Mutating a nanobody against an Alternaria Ecp2 protein

The target is an Ecp2 effector protein domain-containing protein from Alternaria.

Target sequence: MALYTIFFAFTLLSPLTNALPNSLPVLNTITTETWQNLRLDMHMMSIGTGIPGNPPWPEDSKSDSTIDFDVMVPAATELAKWNCQGAMANGTIMERLIDCVRYEEDGEGGLMFGMQKYDGLGERRAELSFSLWLYRNRQDGDLFVSTYSGHTAITANDAKEPTSYLTCLQGKPHDGLRCKIKSYLSVNKELVIEGSAA

Starting nanobody, numbered sequentially along the chain: EVQLLESGGGLVQPGGSLRLSCAASGRTIDDFILAWFRQAPGKERELVSEIYPSGNKIYADSVKGRFTISRDNSKNTLYLQMNSLKPEDTAVYYCNANEMTLGSRTHYWGQGTLVTVSS

Predicted complex (target, then binder):
């Protein structure tokens, strides 16, 4: 009953307490999209002070962990390329959703990503074992937006493990791990996420 | 808790312009997806436009080129600039803020502001 506009009485009788989900009436069937990751680079800093017995990390070596990846998403008649970047306090992973940015400035739609610890291979450091989540909003029909979501587990450094997309290497002291896909300690397959209507 | 209050609606002639505002209170909405929906009498509520924290935007086809969505995080406020208004744009316009996390979505709605386009 908090409508203050000069409007017909029927508007005052409209239910104001219910949220209006906008994604359900667009499609009568489940629709899926294939999202292909083209490049994924990570720099995973550690919370810890380093190897036991070594001195603590210097302050000027502490920095945020980062993830930076590209993904191809279906558009009307072509694929659209998106860049997704995130930073996390060192030794953690983000569980909040972060916007991605279209490479083509005049493109439409929204894409977000998040990371969630993956325990399917037992207890592991989250930065070496996580699910990568994608959420894509797009207009499906005249005036409706549908949310598509999907995820896949990503692990590292075991070419016999189907989820091991990352090769992670430690470089100089206090530099953490630097990871990329399609390298010699990872599975030799494309990183693909299937998105389906939420 | 987030509370949303729309303003700026009114009566305007075809071809005219209006600017809607949606002031948020309770919490900052910098990380929310913000949107305008509208509902004409006897019709379902429909998306007009949506803006992401990054600045990415979605527009319904029927308003592209005529409406511009924007946000001002320093004022915790969402805007909709409506130009070249048509009688078909007559509706109650609702502000929406969407807080998304992994596995959940929370929507906050305003009470609406009436826009009437009539000669």
């Amino acid at each position: 009953m908090a409508l203050y506009t000069i409007f017909f009485a029927f508007t005052l009788l409209s239910p104001l307490t219910n949220a209006l989900p906008n994604s359900l009436p667009v499609l009568n069937t489940i629709t899926t999209e294939t999202w292909q990751n083209l490049r994924l680079d990570m720099h995973m800093m550690s919370i810890g002070t380093g190897i036991p017995g070594n001195p603590p990390w210097p302050e000027d070596s502490k920095s945020d962990s980062t993830i930076d990846f590209d993904v191809m998403v279906p558009a009307a008649t072509e694929l659209a390329k998106w860049n997704c970047q995130g930073a996390m306090a060192n030794g953690t992973i983000m569980e909040r959703l972060i916007d991605c940015v279209r490479y083509e400035e005049d493109g439409e739609g929204g894409l977000m990503f998040g990371m969630q610890k993956y325990d399917g291979l037992g207890e592991r450091r989250a930065e070496l074992s996580f699910s990568l989540w994608l959420y894509r909003n797009r207009q499906d029909g005249d005036l409706f937006v549908s949310t598509y979501s999907g995820h896949t587990a990503i692990t590292a450094n075991d070419a016999k493990e189907p989820t091991s997309y990352l090769t992670c290497l430690q470089g100089k002291p206090h530099d953490g791990l630097r990871c990329k896909i399609k390298s010699y300690l990872s599975v030799n397959k494309e990183l693909v996420i299937e998105g389906s209507a939420a | 808790e987030v509370q949303l209050l729309e303003s700026g609606g009114g009566l305007v002639q075809p071809g005219g312009s209006l600017r809607l505002s949606c002031a948020a209170s309770g919490r900052t909405i910098d990380d929310f997806i913000l949107a305008w929906f509208r509902q004409a009498p006897g019709k379902e509520r429909e998306l007009v436009s949506e803006i992401y924290p990054s600045g990415n935007k979605i527009y319904a086809d029927s308003v592209k080129g005529r409406f511009t969505i924007s946000r001002d995080n320093s004022k915790n406020t969402l805007y909709l600039q409506m130009n070249s208004l048509k009688p078909e744009d007559t509706a109650v316009y609702y502000c929406n803020a969407n807080e998304m996390t992994l596995g959940s979505r929370t929507h906050y709605w305003g009470q609406g502001t009436l826009v009437t386009v009539s000669s």

All structures and outcomes here come from computational prediction, and none has been tested experimentally.

1. Glu50Met + Tyr52Asp + Leu102Ile has a negative predicted effect. The variant cannot be placed reliably, so only the old contacts guide us. In CDR2, Glu50 is peripheral, but Tyr52 lies against target Asp99, Gly110, Met112 and Asn137. In CDR3, Leu102 meets target Leu97, Gln116, Trp133 and Tyr135. Replacing a ring with a carboxylate beside target Asp99 is a plausible problem, though the mutations cannot be separated.

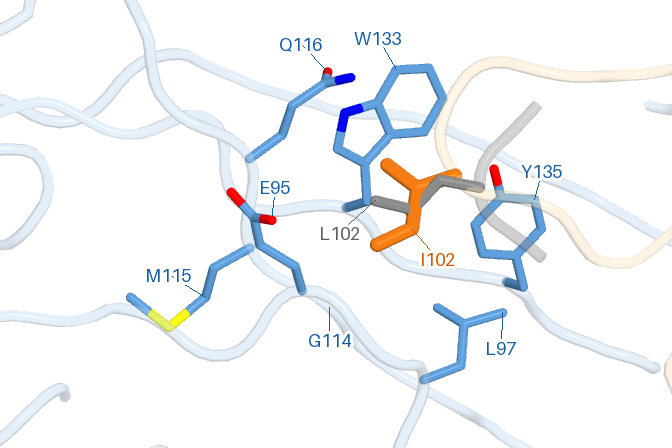
Leu102Ile near target Leu97, Gln116, Trp133 and Tyr135, with the old side chain gray, the new one orange and target residues blue. These views use one predicted model apiece and draw its polar contacts as dashes; the text follows the consensus of the predictions, so the two can differ.

2. For Tyr52Phe + Ser54Asp + Gly103Arg, the prediction is negative, with no dependable binding mode. In the parent sequence, Tyr52 hydrogen-bonds to target Asn137, Ser54 hydrogen-bonds to target Asp99, and CDR3's Gly103 grazes target Tyr135. Asp54 would put one acid against another, which may matter more than the lost hydroxyl or the bulky arginine.

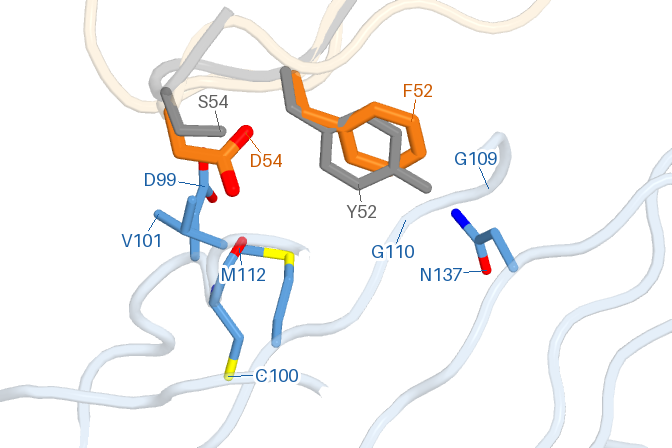
Tyr52Phe and Ser54Asp, laid onto the parent's pose, near target Asp99, Met112 and Asn137.

3. The predicted effect of Tyr52Lys + Asn56Val + Leu102Ile is also negative, and the docking is uncertain. Lysine lacks the flat face of Tyr52, and valine's side chain cannot reproduce the hydrogen bond from CDR2's Asn56 to the backbone of target Cys100. Either could contribute, as could the altered branching at binder position 102.

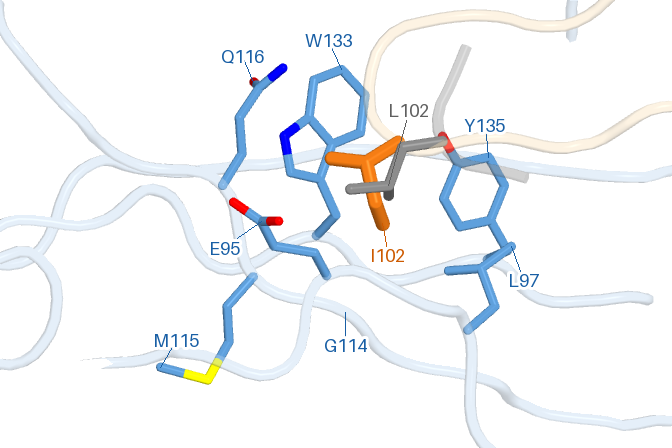
Leu102Ile near target Leu97, Gly114, Trp133 and Tyr135.

4. Glu50Pro alone comes out negative. Glu50 only brushes target Asn137 and Val145, yet the variant has no trustworthy placement. With so little contact to lose, I suspect that proline, rigid and lacking an amide hydrogen, disturbs the strand leading into the CDR2 loop.

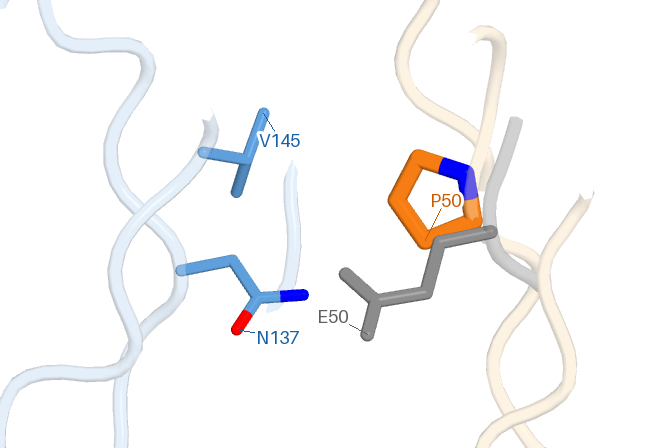
Glu50Pro beside target Asn137 and Val145.

5. His107Asn is predicted to be neutral. Neither side chain at this CDR3 position holds a consistent contact with the target. The nanobody moves and its Ile58 loses touch with target Asn137, apparently at little cost. The parent sequence stays.

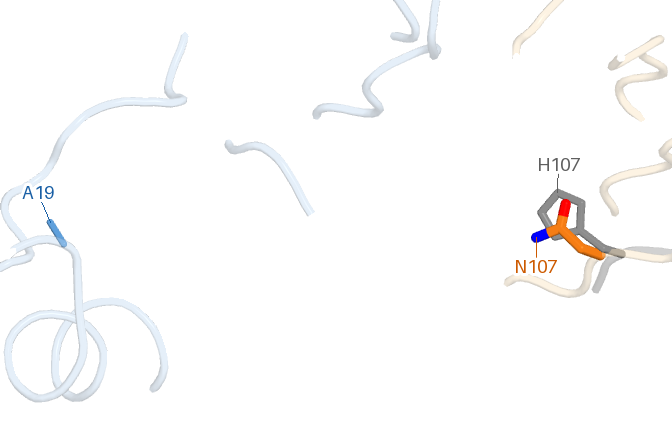
His107Asn, with target Ala19 drawn.

6. With Gly55Asn, the predicted effect is negligible, and the mutation is not kept. This CDR2 position makes no lasting target contact before or after. Asparagine can adopt many of the turn conformations that glycine favors, which may explain the tolerance.

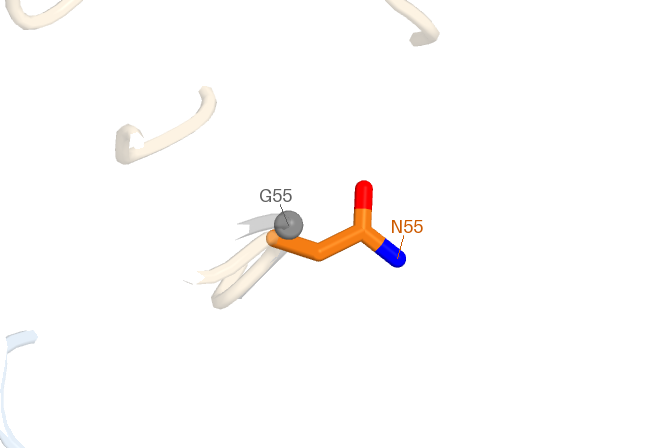
Gly55Asn, with no target residue close enough to draw.

7. Gly103Asp leaves the prediction essentially unchanged and is also set aside. A glancing contact with target Tyr135 becomes one with target Gln116. As the nanobody resettles, the Leu102 backbone gains a hydrogen bond to target Tyr135 while Ile58 leaves target Asn137, changes that may offset each other.

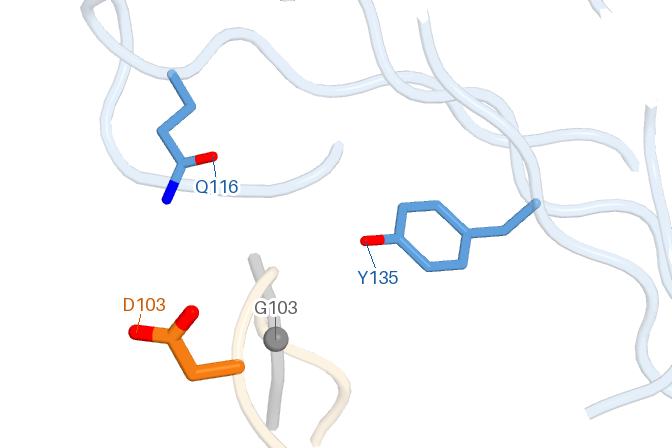
Gly103Asp beside target Gln116 and Tyr135.

8. Tyr52Trp + Ser54Gly + Arg105Gln has a large positive predicted effect and becomes the parent sequence. Trp52 gives up tyrosine's contact with target Asp99 and its hydrogen bond to Asn137, but spreads across target Gly110, Leu111, Met112, Arg136 and Asn137. Gly54 keeps the backbone hydrogen bond to target Asp99, and Gln105 in CDR3 bonds to target Thr147 as arginine did. The nanobody repositions, bringing Pro53 onto target Met112, Met100 onto target Thr147, and framework Phe37 onto target Val145 in place of Leu47. Broader ring packing is an attractive explanation, but this variant cannot assign the credit.

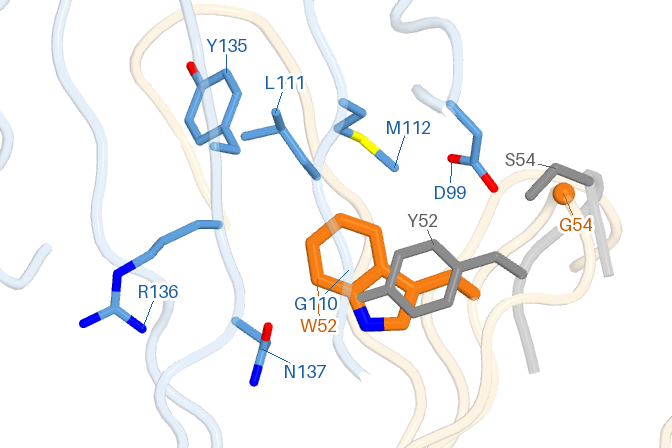
Tyr52Trp and Ser54Gly near target Asp99, Leu111, Met112, Arg136 and Asn137.

9. For Trp52Ile + Met100Ile + Leu102Ile, the predicted effect is strongly negative. Ile52 only skims the surface that the indole covered. Ile100 retains target Leu97 and Tyr135 but no longer reaches Thr147, while Ile102 keeps leucine's partners. The nanobody also moves, losing the hydrogen bond from Gln105 to target Thr147. The contacts point toward the shorter side chains at binder positions 52 and 100, without proving it.

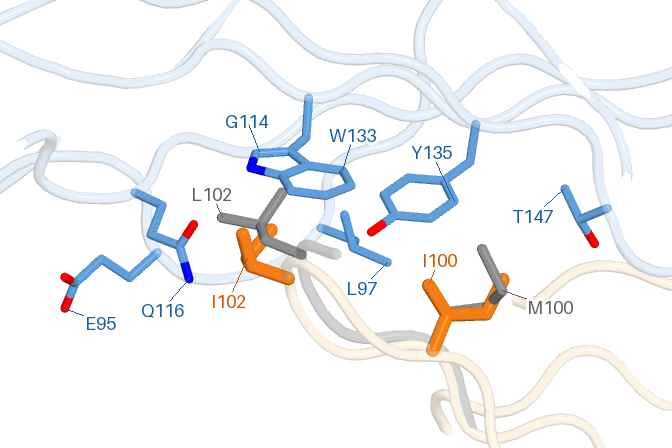
Leu102Ile and Met100Ile, with the old binder laid onto the new pose, near target Leu97, Trp133, Tyr135 and Thr147.

10. Asn56Asp is strongly negative in the prediction. The hydrogen bond to the backbone of target Cys100 gives way to a salt bridge with target Arg102 and packing against target Gly109 and Gly110. The binder reorients, and its Phe37, Pro53 and Gln105 lose interactions with target Val145, Met112 and Thr147, respectively. Aspartate cannot donate a side-chain hydrogen bond as asparagine can, and the new ion pair seems poor compensation for the rearrangement.

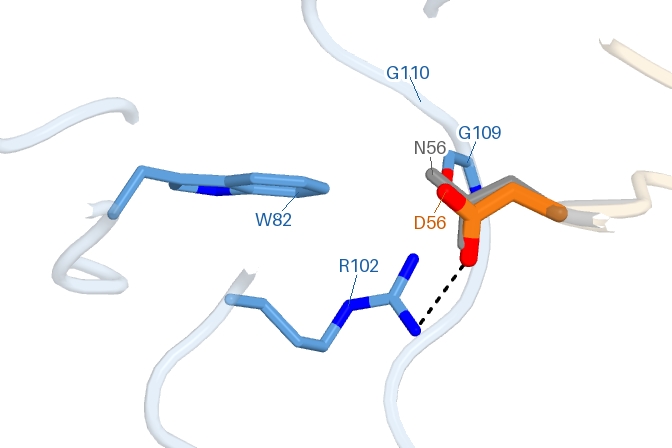
Asn56Asp, with the old binder laid onto the new pose, near target Arg102, Gly109 and Gly110.

11. Ile58Leu gives a negative predicted effect. This CDR2 residue stays against target Asn137 but exchanges target Gly109 for Gln139. Elsewhere, Glu50 gains a hydrogen bond to target Asn137, and Gln105 loses its packing against target Thr147. The contacts do not clearly explain the loss, though isoleucine's β-branched shape may suit this strand better.

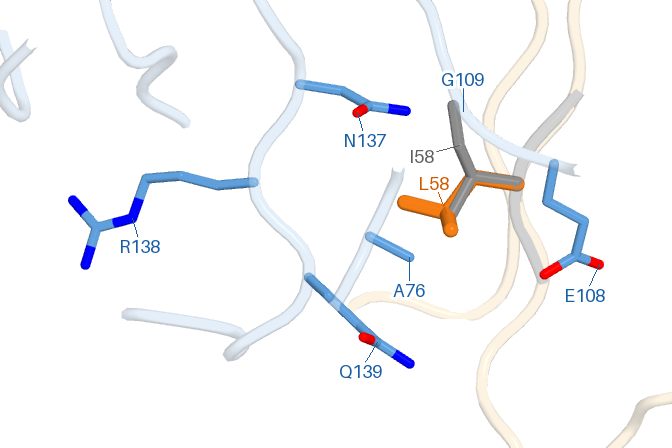
Ile58Leu, with the old binder laid onto the new pose, near target Gly109, Asn137 and Gln139.

12. Gly54Asn + Gly103Asp + Gln105Val is predicted to have a large negative effect, and no credible complex emerges. In the parent sequence, the two glycines hydrogen-bond through their backbones to target Asp99 and Tyr135, so added side chains could crowd these close approaches. Valine also cannot replace the polar side chain that Gln105 offers target Thr147. Gly103Asp was tolerated alone, but in a different pose, so it cannot be cleared here.

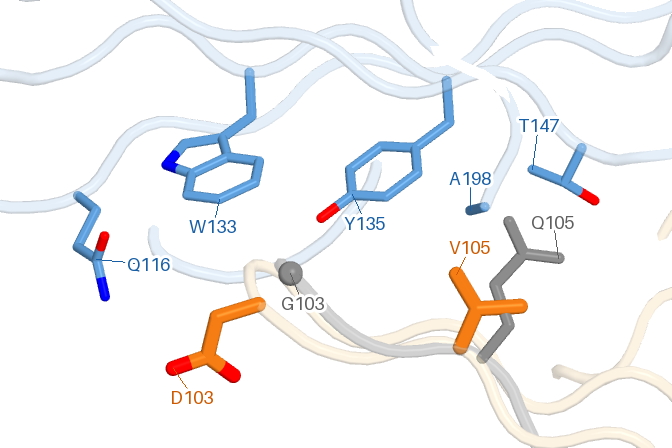
Gln105Val and Gly103Asp near target Gln116, Tyr135 and Thr147.

13. The reversion Trp52Tyr has a negative predicted effect. Tyrosine returns to target Asp99 and hydrogen-bonds to the backbone of target Asn137, but abandons target Leu111 and Arg136. With the accompanying movement, binder Phe37 and His107 leave target Val145. This isolates tryptophan as a contributor to the earlier gain, and suggests that covering the patch matters more than adding a hydrogen bond.

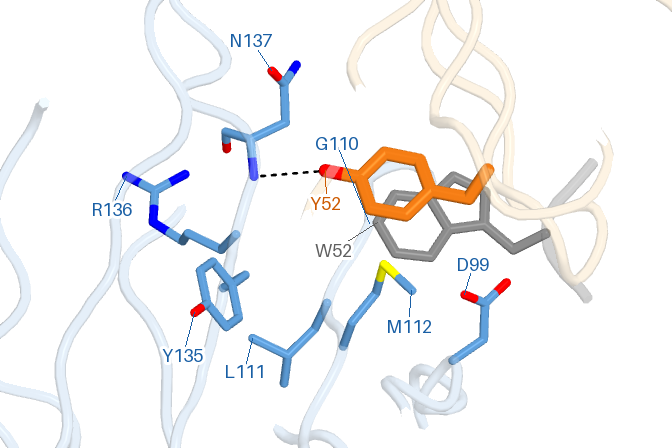
Trp52Tyr near target Asp99, Leu111, Met112, Arg136 and Asn137.

14. With Ile33Ala + Ile58Leu + Asn96Asp, the prediction is negative. Shortening Ile33 in CDR1 removes its contact with target Met112. Leu58 now meets target Gly109, Arg138 and Val145, and CDR3's Asp96 loses asparagine's faint contact with target Val145. In the altered pose, Met100 leaves target Leu97 and Thr147. Lost hydrophobic packing may contribute, but Ile58Leu was already unfavorable alone, so the other mutations cannot be judged.

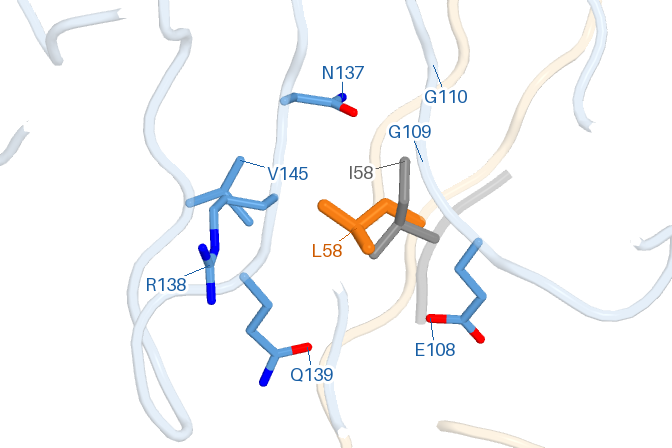
Ile58Leu near target Gly109, Arg138 and Val145.

15. His107Asn, now in the Trp52 background, has a positive predicted effect and is carried forward. Histidine rested on target Val145, whereas asparagine only grazes target Arg138, Val145 and Ser146. The nanobody resettles, and Glu50 gains packing against target Asn137 and a hydrogen bond to the backbone of target Arg138. Against that, Ile33 leaves target Met112, Gln105 loses its hydrogen bond to target Thr147, and framework Glu46 approaches the like charge of target Asp140. The benefit is probably indirect and depends on context, since the same mutation was neutral in the starting sequence.

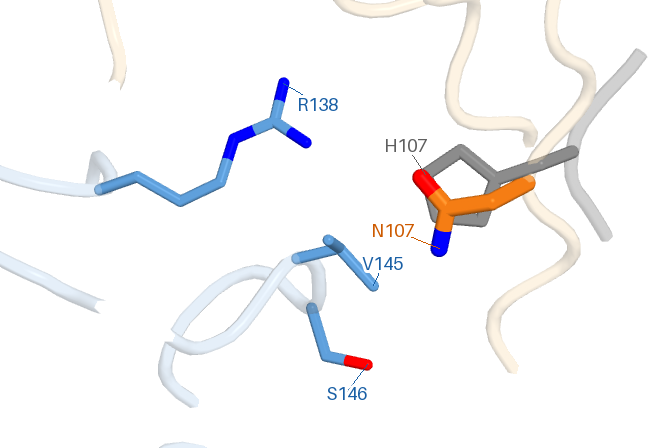
His107Asn beside target Arg138, Val145 and Ser146.

16. For Trp52Phe, the predicted effect is positive, and the variant becomes the parent sequence. Phenylalanine keeps target Gly110, Leu111, Met112, Arg136 and Asn137, giving up only Thr147. Ile33 regains target Met112, and Asn56 switches its hydrogen bond from the backbone of target Gly109 to that of Cys100. A compact ring without a hydroxyl may cover the patch while letting its neighbors settle. Phe52 also appeared in the unfavorable second variant, which suggests that its companions or background were responsible there.

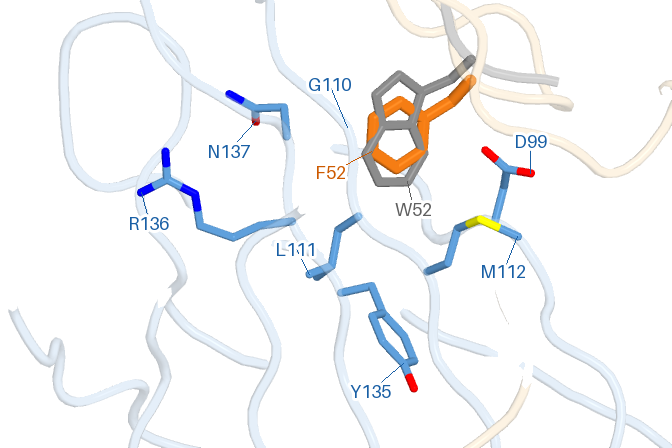
Trp52Phe near target Gly110, Leu111, Met112, Arg136 and Asn137.

17. Asn56Gln + Met100Gln + Gly103Leu produces a large negative predicted effect, leaving the binding mode unresolved. Glutamine lengthens the side chain that reached the backbone of target Cys100. Gln100 puts a polar amide where methionine lay against target Leu97, Tyr135 and Thr147, and Leu103 adds bulk where the binder backbone bonded to target Tyr135. Any of these could be responsible.

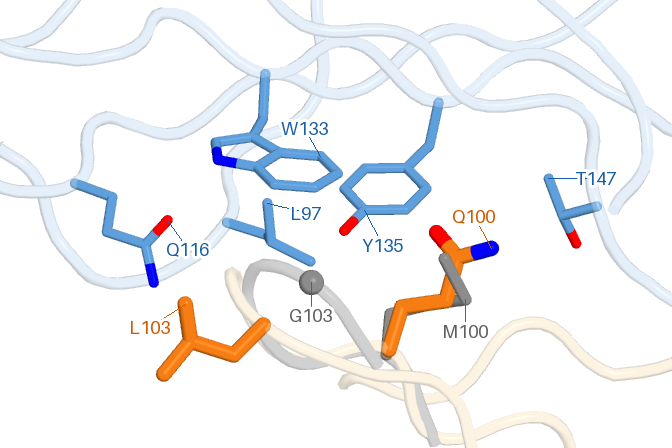
Met100Gln and Gly103Leu, laid onto the parent's pose, near target Leu97, Tyr135 and Thr147.

The best design is variant 16, which carries Tyr52Phe + Ser54Gly + Arg105Gln + His107Asn. Its predicted gain over the start is large, and its interface is modelled with confidence.

Final sequence: EVQLLESGGGLVQPGGSLRLSCAASGRTIDDFILAWFRQAPGKERELVSEIFPGGNKIYADSVKGRFTISRDNSKNTLYLQMNSLKPEDTAVYYCNANEMTLGSQTNYWGQGTLVTVSS

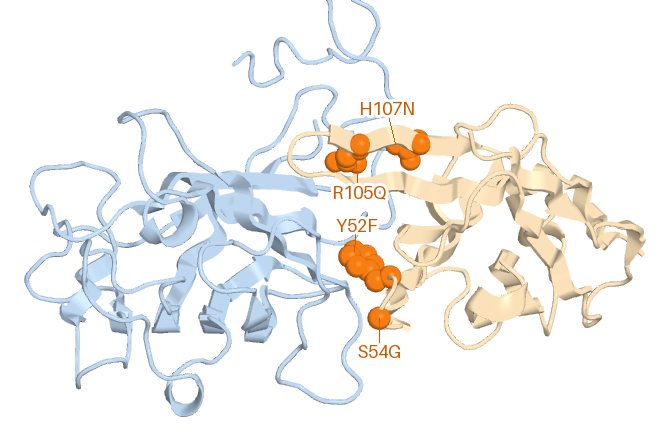
The final complex, with the target pale blue, the binder pale orange and the side chains that differ from the start as orange spheres.

The predictions favor an aromatic ring at binder position 52, covering target Gly110 to Met112, Arg136 and Asn137. Tryptophan outperforms tyrosine, and phenylalanine outperforms tryptophan once Asn107 is present. Nearby, they favor neutral Asn56 against the backbone of target Cys100 and β-branched Ile58 against target Asn137. Binder Ile33 and Pro53 add nonpolar contact with target Met112, while Gly54 meets target Asp99 through its backbone.

In CDR3, the favored design places hydrophobic Met100 and Leu102 across target Leu97, Trp133 and Tyr135, small Gly103 against target Tyr135, and polar Gln105 at target Thr147. These preferences are less certain because they rest largely on combined mutations. Binder Asn107 seems to help through the overall pose, and in the final model Glu50 forms a salt bridge with target Arg138, flanked by framework Phe37 and Leu47.

On the binder, the predictions argue against proline at 50, aspartate at 56, leucine at 58 and, more tentatively, nonaromatic residues at 52 or an acid at 54. A new salt bridge or hydrogen bond is not expected to help if it comes at the cost of the surrounding packing.